Minibinder designs against a Dyadobacter HicB family nuclease

Target, an RNase H-like HicB family nuclease from Dyadobacter: MSHIEMNILGEAGNDLLDRLKLLPHEVVGTLRIFSGQQGEYWVGIIPSLNVSGYGENEVDAFEALKENLDTFFEDLFQLSEAERGIAMANIGWKTEKTFPKKFSNSYVDEQKVLKNFDHPEQVKKSILQTA

Starting design, an 81-residue minibinder: MSEEKLEEVRKKVREIEKKYDFPPGNFKLEPDPEAEEGEERVILEFYLSGDTRRLYRAFQEIFLLLRNKGIDHIMVPKKEN

Backbone model:
Amino acid sequence: MSHIEMNILGEAGNDLLDRLKLLPHEVVGTLRIFSGQQGEYWVGIIPSLNVSGYGENEVDAFEALKENLDTFFEDLFQLSEAERGIAMANIGWKTEKTFPKKFSNSYVDEQKVLKNFDHPEQVKKSILQTA
Amino acid sequence: MSEEKLEEVRKKVREIEKKYDFPPGNFKLEPDPEAEEGEERVILEFYLSGDTRRLYRAFQEIFLLLRNKGIDHIMVPKKEN
């Protein structure tokens, strides 16, 4: 699998739905990020995949998050296509019937995610796009 | 959460520490004192390491363990002095 390009956008859309298309040569998708202070660290969380990254500041936390997400995809792509579908379903993602390599996840328990932050009112909501 | 359930989880976390070559006590679990009645939640304290991949994989196994037992968690990173 090629290295996955990841770009973090600072503004979430109104019709937010996590989406992933898993192809042999690319991962194309949009993932919600919650980020903010936790203790001495900055943390970024992608709740739909339960992947997080920690750093001394926002930049370092997002770099760790990207590295961990890359590992998530590496491990996922060691599975067969059928096994990947099962793995995604086990963490709450749904396969689209007309395009079975596409997955979506509309559910995020925001209140549960916010409990991971010292200042839930200051939590930033961002978008990570892969290509 | 029963003490038996919590100790069972701690034992499995110690096995995960060994599997991924972490020192004993790198991952600590305590019941969250702010959990509401009927809610099972733990505070997962951990030390960050320079091997991000190894740490991530240990987290994924701990998260699966907790999820399978219906236990929520809060992550708390710690620095060693």

The site spanned the target's strand residues Q38, Y41 and N50 to Y54, a helix face from A64 to D75, and residues N90, K112, K115 and N116. The binder laid its second helix against the helix face, while its second and third strands and nearby loops covered the target's Y41 and Y54. All structures and outcomes here came from computational prediction, and none was tested experimentally.

Design 1. The starting binder received R53->Y and K79->R. R53, on the second helix, had packed on the target's T71 and formed a salt bridge with E74; K79, in a loop, had lain against the target's Y41 and paired with E56. Predicted affinity fell sharply, and both changes were dropped. The complex could not be modelled with confidence. Arginine kept the charge at 79, so losing the charge at 53 seemed the likelier cause.

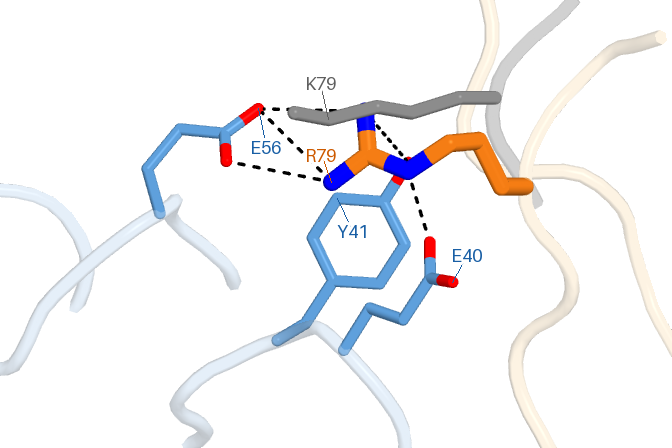
The binder's K79->R near target E40, Y41 and E56, with the old side chain gray, the new one orange and target residues blue. Throughout, dashed lines are the polar contacts of just the one model drawn; a bond that most other predictions lack is treated as absent in the text.

Design 2. R53->Y was combined with Q60->L, again on the starting binder. R53 had bridged to the target's E74, and Q60, further along the same helix, had hydrogen-bonded to the backbone of the target's N50. The result was a large predicted loss, and neither change was kept. No reliable binding geometry emerged. Tyrosine cannot form a salt bridge, nor leucine a side-chain hydrogen bond, so either could have contributed.

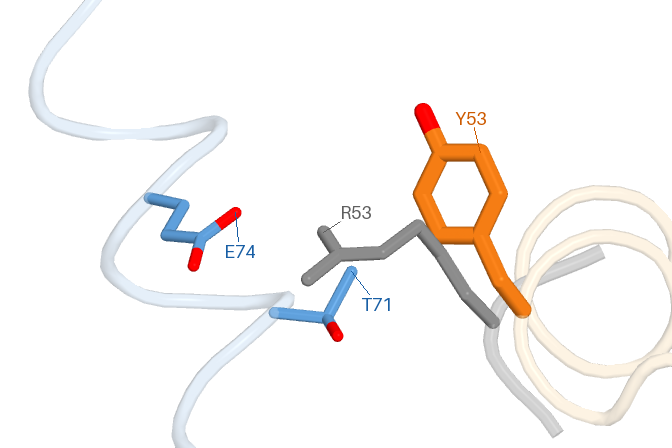
R53->Y overlaid on the starting design's pose, with target T71 and E74.

Design 3. D72->E and P77->Y altered the binder's third strand. D72 had formed a salt bridge with the target's K112, and P77 had nestled against the target's Q38, Y41 and Y54. Predicted affinity was far lower, so the starting design stood. The binder's placement was uncertain. Glutamate only lengthened an acid, whereas tyrosine may have been too bulky for the space proline had filled.

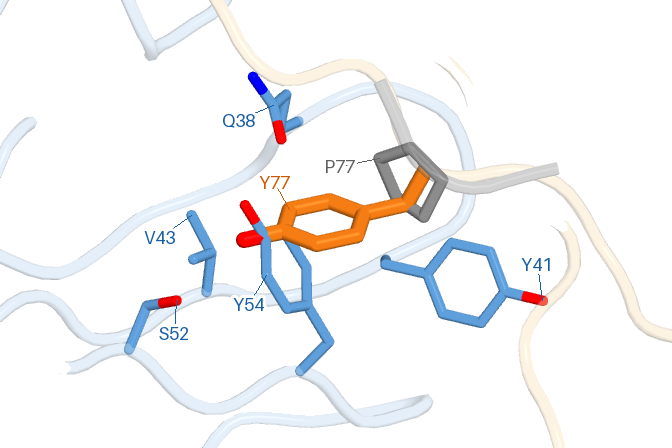
P77->Y overlaid on the starting design's pose, with target Q38, Y41, V43, S52 and Y54.

Design 4. Two binder loop residues changed, E39->D and L48->G. E39 had made no consistent contact, while L48 had packed on the target's Y41 and Y54. Predicted affinity fell, and the pair was discarded. Neither new residue engaged the target steadily, and the binder's D72 lost its hold on K112. Removing a hydrophobic side chain from the aromatic rings was the more plausible cost.

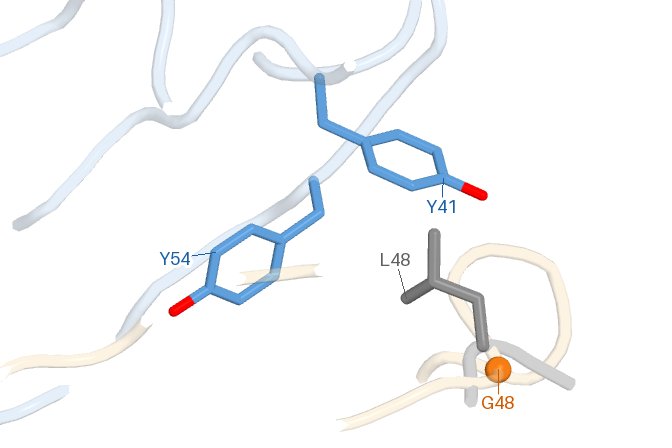
L48->G beside target Y41 and Y54.

Design 5. The changes were T52->R on the binder's second helix and V76->Q on its third strand. T52 had rested on the target's E67, and V76 had only grazed the target's Q38. This brought a predicted gain and became the best design so far. R52 packed along the target's A64, E67 and N68 and formed a salt bridge with E67, while Q76 brushed Q38, G39 and D118. The binder's D72 stopped packing on K112. A long cation on an acidic helix face probably helped most, although it was not added alone.

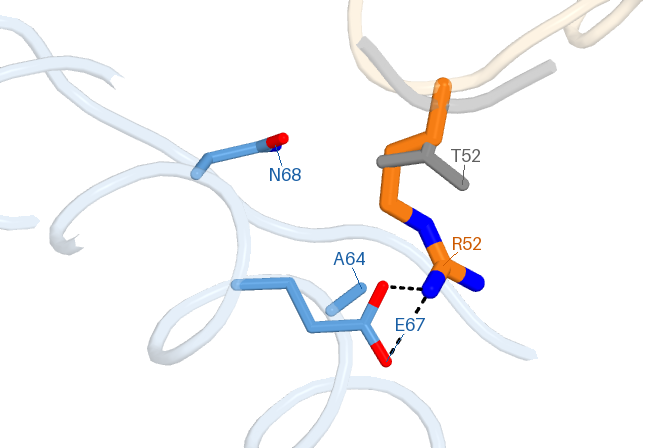
T52->R with target A64, E67 and N68.

Design 6. F46->W was made alone on design 5, enlarging a second-strand ring that had packed on the target's Y54. Predicted affinity was lower, and phenylalanine stayed. Tryptophan still touched Y54, and the binder's H73 gained a backbone hydrogen bond to the target's N116. These contacts did not explain the loss, though the larger ring may have fitted less comfortably.

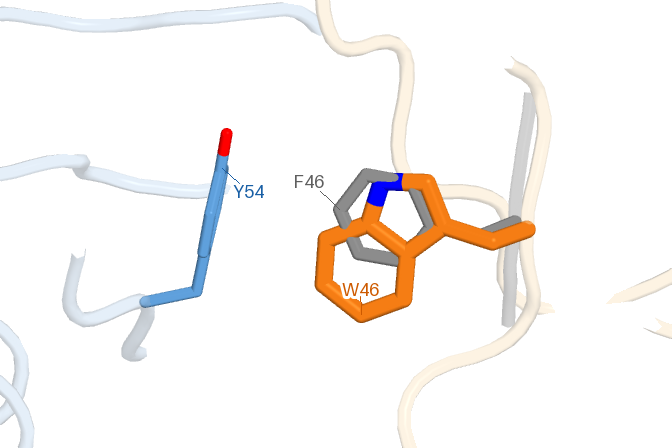
F46->W against target Y54.

Design 7. P77->I was paired with K78->A. The binder's P77 had contacted the target's Q38, Y41 and Y54, and the loop residue K78 had lightly touched Y41. A predicted loss followed, leaving design 5 in place. I77 kept the tyrosines but lost Q38, and A78 made no lasting contact. The binder's M75 left Y54, and its backbone bonded to the target's N116 instead of Q38, suggesting that the strand had shifted.

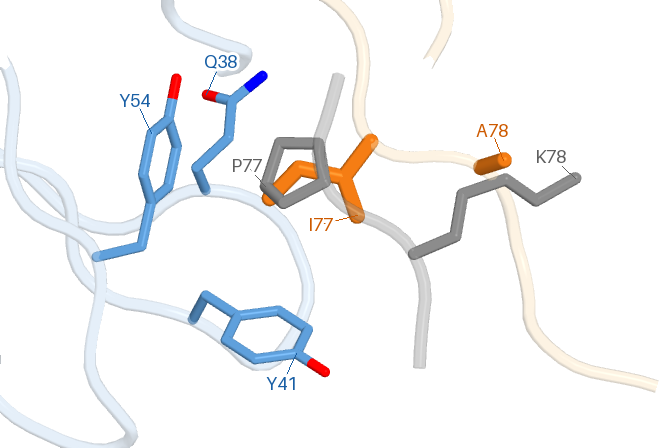
P77->I and K78->A with target Q38, Y41 and Y54.

Design 8. M75->R replaced a third-strand residue that had packed on the target's Y54 and bonded through its backbone to Q38. Predicted affinity was essentially unchanged, and the change was not adopted. R75 kept the backbone bond and exchanged the packing for hydrogen bonds to the target's N50 and S52, while the binder's Q60 lost its bond to N50. The gains and losses apparently cancelled.

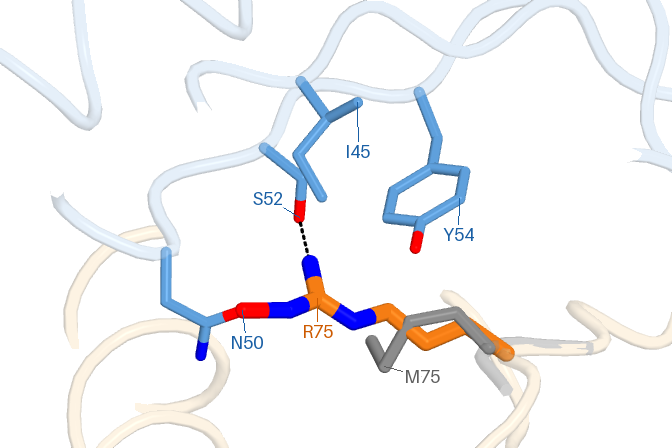
M75->R among target I45, N50, S52 and Y54.

Design 9. The binder took E39->T and R53->F. In design 5, E39 had formed a salt bridge with the target's K115, and R53 had bonded to T71 and paired with E74. Predicted affinity dropped steeply, and both were rejected. T39 lost contact, although the binder's E36 took over the bridge to K115. F53 packed on T71 but offered E74 no charge. As in designs 1 and 2, an aromatic ring seemed a poor substitute for this arginine.

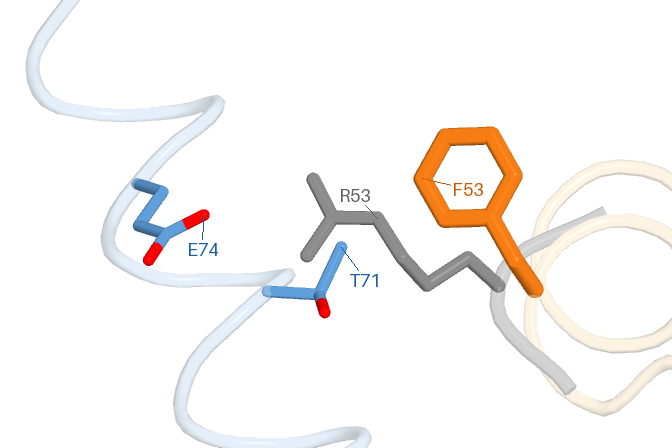
R53->F with target T71 and E74.

Design 10. H73->I changed a third-strand residue that had only skimmed the target's N50 and N116. Predicted affinity rose, making this the best design so far. I73 formed a backbone hydrogen bond to N116, while the binder's M75 came off Y54. That bond had also appeared in design 6 without a net benefit, so isoleucine's preference for strand conformations may have mattered more.

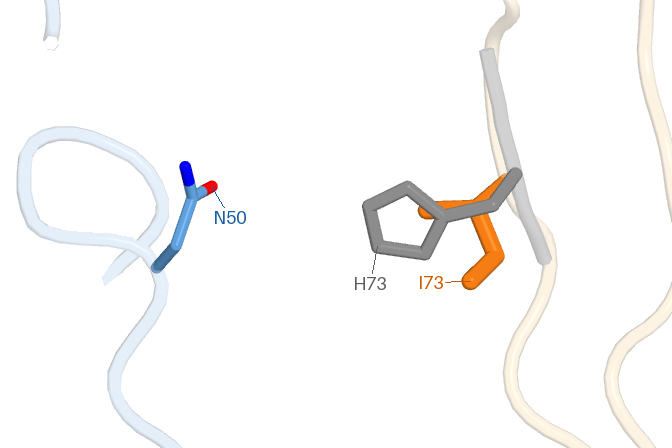
H73->I near target N50.

Design 11. R52->T and P77->Y were made on design 10. The binder's R52 had lain along the target's A64, E67 and N68, bridging to E67, and P77 had sat against Q38, Y41 and Y54. The predicted loss was large, and design 10 was retained. No trustworthy arrangement of the complex was found. Threonine gave up the salt bridge but had been tolerated in the starting design, which cast more suspicion on tyrosine at 77.

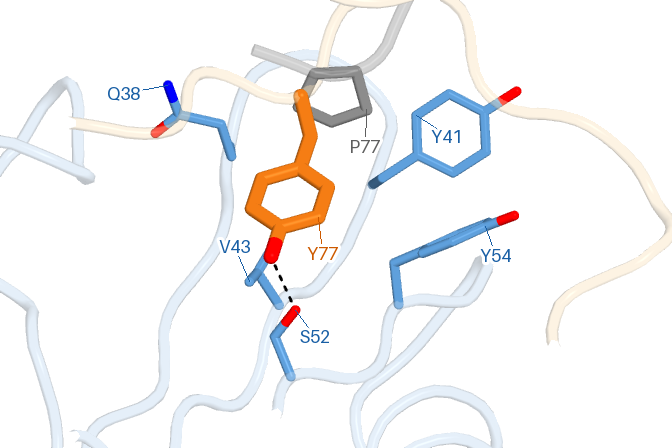
P77->Y with target Q38, Y41, V43, S52 and Y54.

Design 12. L48->R replaced the binder's loop leucine that had packed on the target's Y41 and Y54. Predicted affinity was much lower, so leucine remained. Arginine still touched both rings and added a hydrogen bond to the backbone of Y54. The contacts alone did not account for the drop; partly burying a charge without an acidic partner may have been costly.

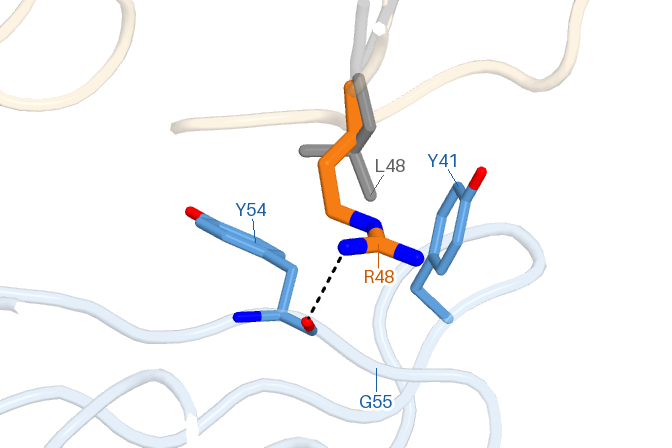
L48->R beside target Y41, Y54 and G55.

Design 13. P77->V came with E80->K. The binder's P77 had packed on the target's Q38, Y41 and Y54, while E80, in the terminal loop, had no regular partner. Predicted affinity was higher, and this became the best design so far. V77 preserved the packing and added a backbone hydrogen bond to Q38; K80 stayed clear of the target. The binder's M75 returned to Y54, and R41 and I74 packed on K115, although E39 lost its bridge to K115 and I73 and I74 left N116. Valine probably helped by supplying the backbone NH that proline lacks, but a charge effect from K80 could not be excluded.

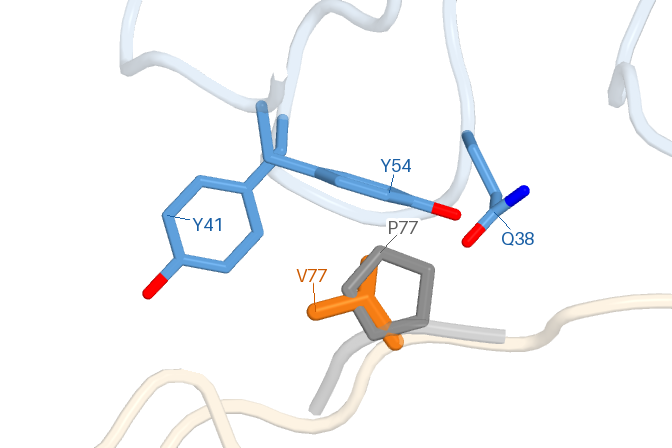
P77->V with target Q38, Y41 and Y54.

Design 14. I74->V and M75->K were introduced into design 13. The binder's I74 had packed on the target's K115, and M75 had touched Y54 with its backbone bonded to Q38 and N116. Predicted affinity fell a long way, and neither change survived. V74 moved to N116, and K75 bonded to S52 but lost methionine's contacts. The binder's Q60 also lost its bond to N50. Since arginine at 75 had been tolerated with a backbone bond intact, disrupted strand pairing seemed a better explanation than charge alone.

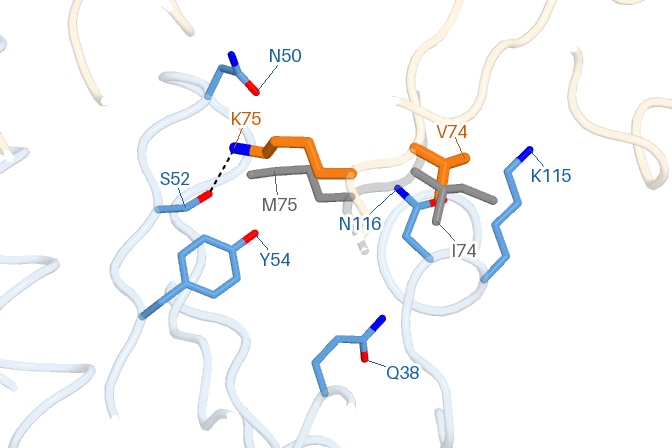
M75->K and I74->V with target Q38, N50, S52, Y54, K115 and N116.

Design 15. Q76->E altered a binder residue that had made only a glancing contact with the target's Q38. It produced a large predicted loss and was set aside. E76 had no stable contact, and the neighboring V77 lost both its packing and its backbone bond with Q38. The target's D118 had been near this position in designs 5 and 8, so repulsion between acids may have displaced the strand.

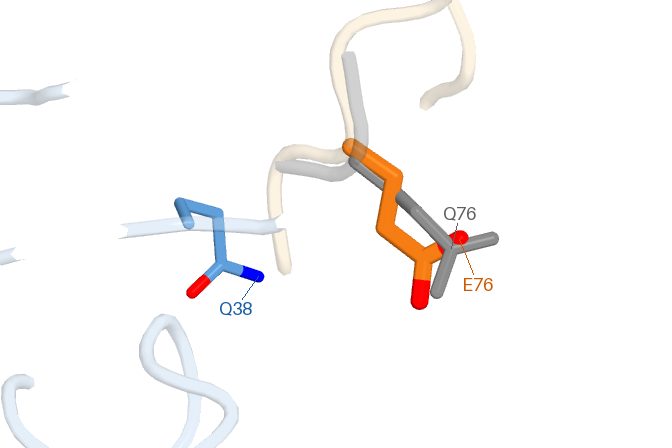
Q76->E near target Q38.

Design 16. Y56->Q was combined with K78->A. On the binder's second helix, Y56 had covered the target's V51, N68, T71 and F72; K78 had just reached Y41. Predicted affinity held about level, and design 13 was kept. Q56 retained only N68 and T71, and A78 lost contact. New packing of the binder's R57 on T71 and D75, and a bond from Q60 to the backbone of the target's L49, may have compensated.

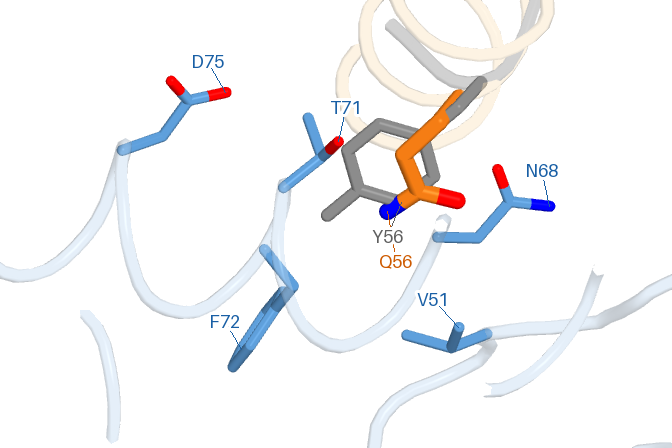
Y56->Q with target V51, N68, T71, F72 and D75.

Design 17. I74->V and V77->I were made on the binder's third strand, where I74 had packed on the target's K115 and V77 on Q38, Y41 and Y54. Predicted affinity fell, and neither was carried forward. V74 touched both K115 and N116. I77 kept the backbone bond to Q38 but, as in design 7, did not pack on it. Isoleucine may have been slightly too large, though I74->V could have shared the blame.

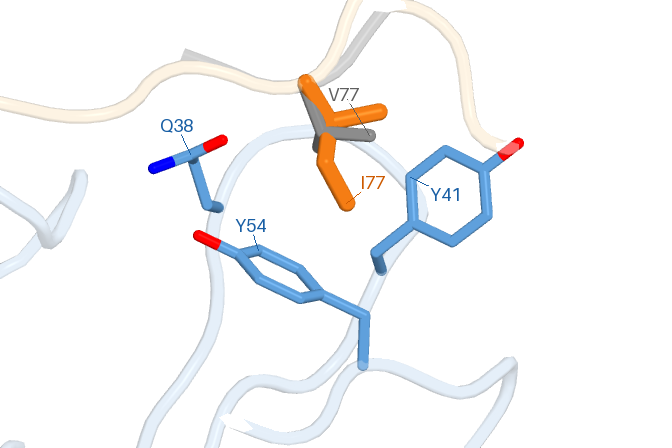
V77->I with target Q38, Y41 and Y54.

The best overall was design 13, carrying T52->R, H73->I, V76->Q, P77->V and E80->K. Its interface was modelled confidently, and its predicted affinity was far higher than that of the starting design.

Final design: MSEEKLEEVRKKVREIEKKYDFPPGNFKLEPDPEAEEGEERVILEFYLSGDRRRLYRAFQEIFLLLRNKGIDIIMQVKKKN

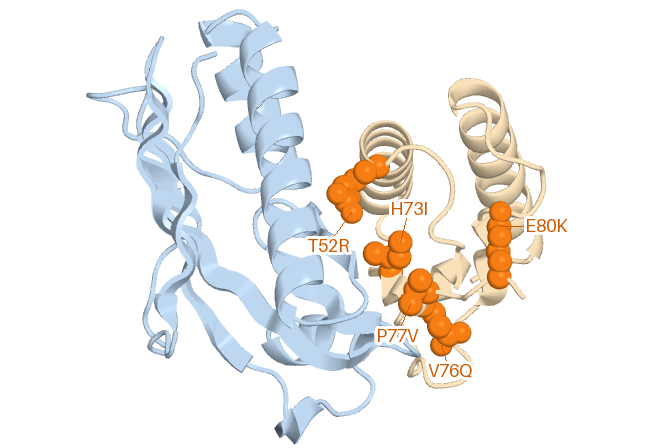
The final complex, with the target pale blue, the binder pale orange and side chains that differ from the start shown as orange spheres.

The predictions favored a binder that answered the target's acidic helix with positive charge: arginines at binder positions 52, 53 and 57 faced E67, E74 and D75. Every design with an aromatic residue at 53 fared much worse, although each also carried another change. Position 56 appeared more forgiving, accepting glutamine in place of tyrosine.

Over the target's Y41 and Y54, the predictions favored hydrophobic side chains of the right size: phenylalanine at binder position 46, leucine at 48 and valine at 77. Tryptophan at 46 and arginine at 48 each lowered predicted affinity alone, while glycine at 48 and isoleucine or tyrosine at 77 appeared only in losing pairs.

Along the binder's third strand, the predictions favored isoleucine at 73 and 74, methionine or arginine at 75, and backbone hydrogen bonds from 75 and 77 to the target's Q38. They argued for keeping position 76 neutral and avoiding an acid there, even though its side chain hardly met the target.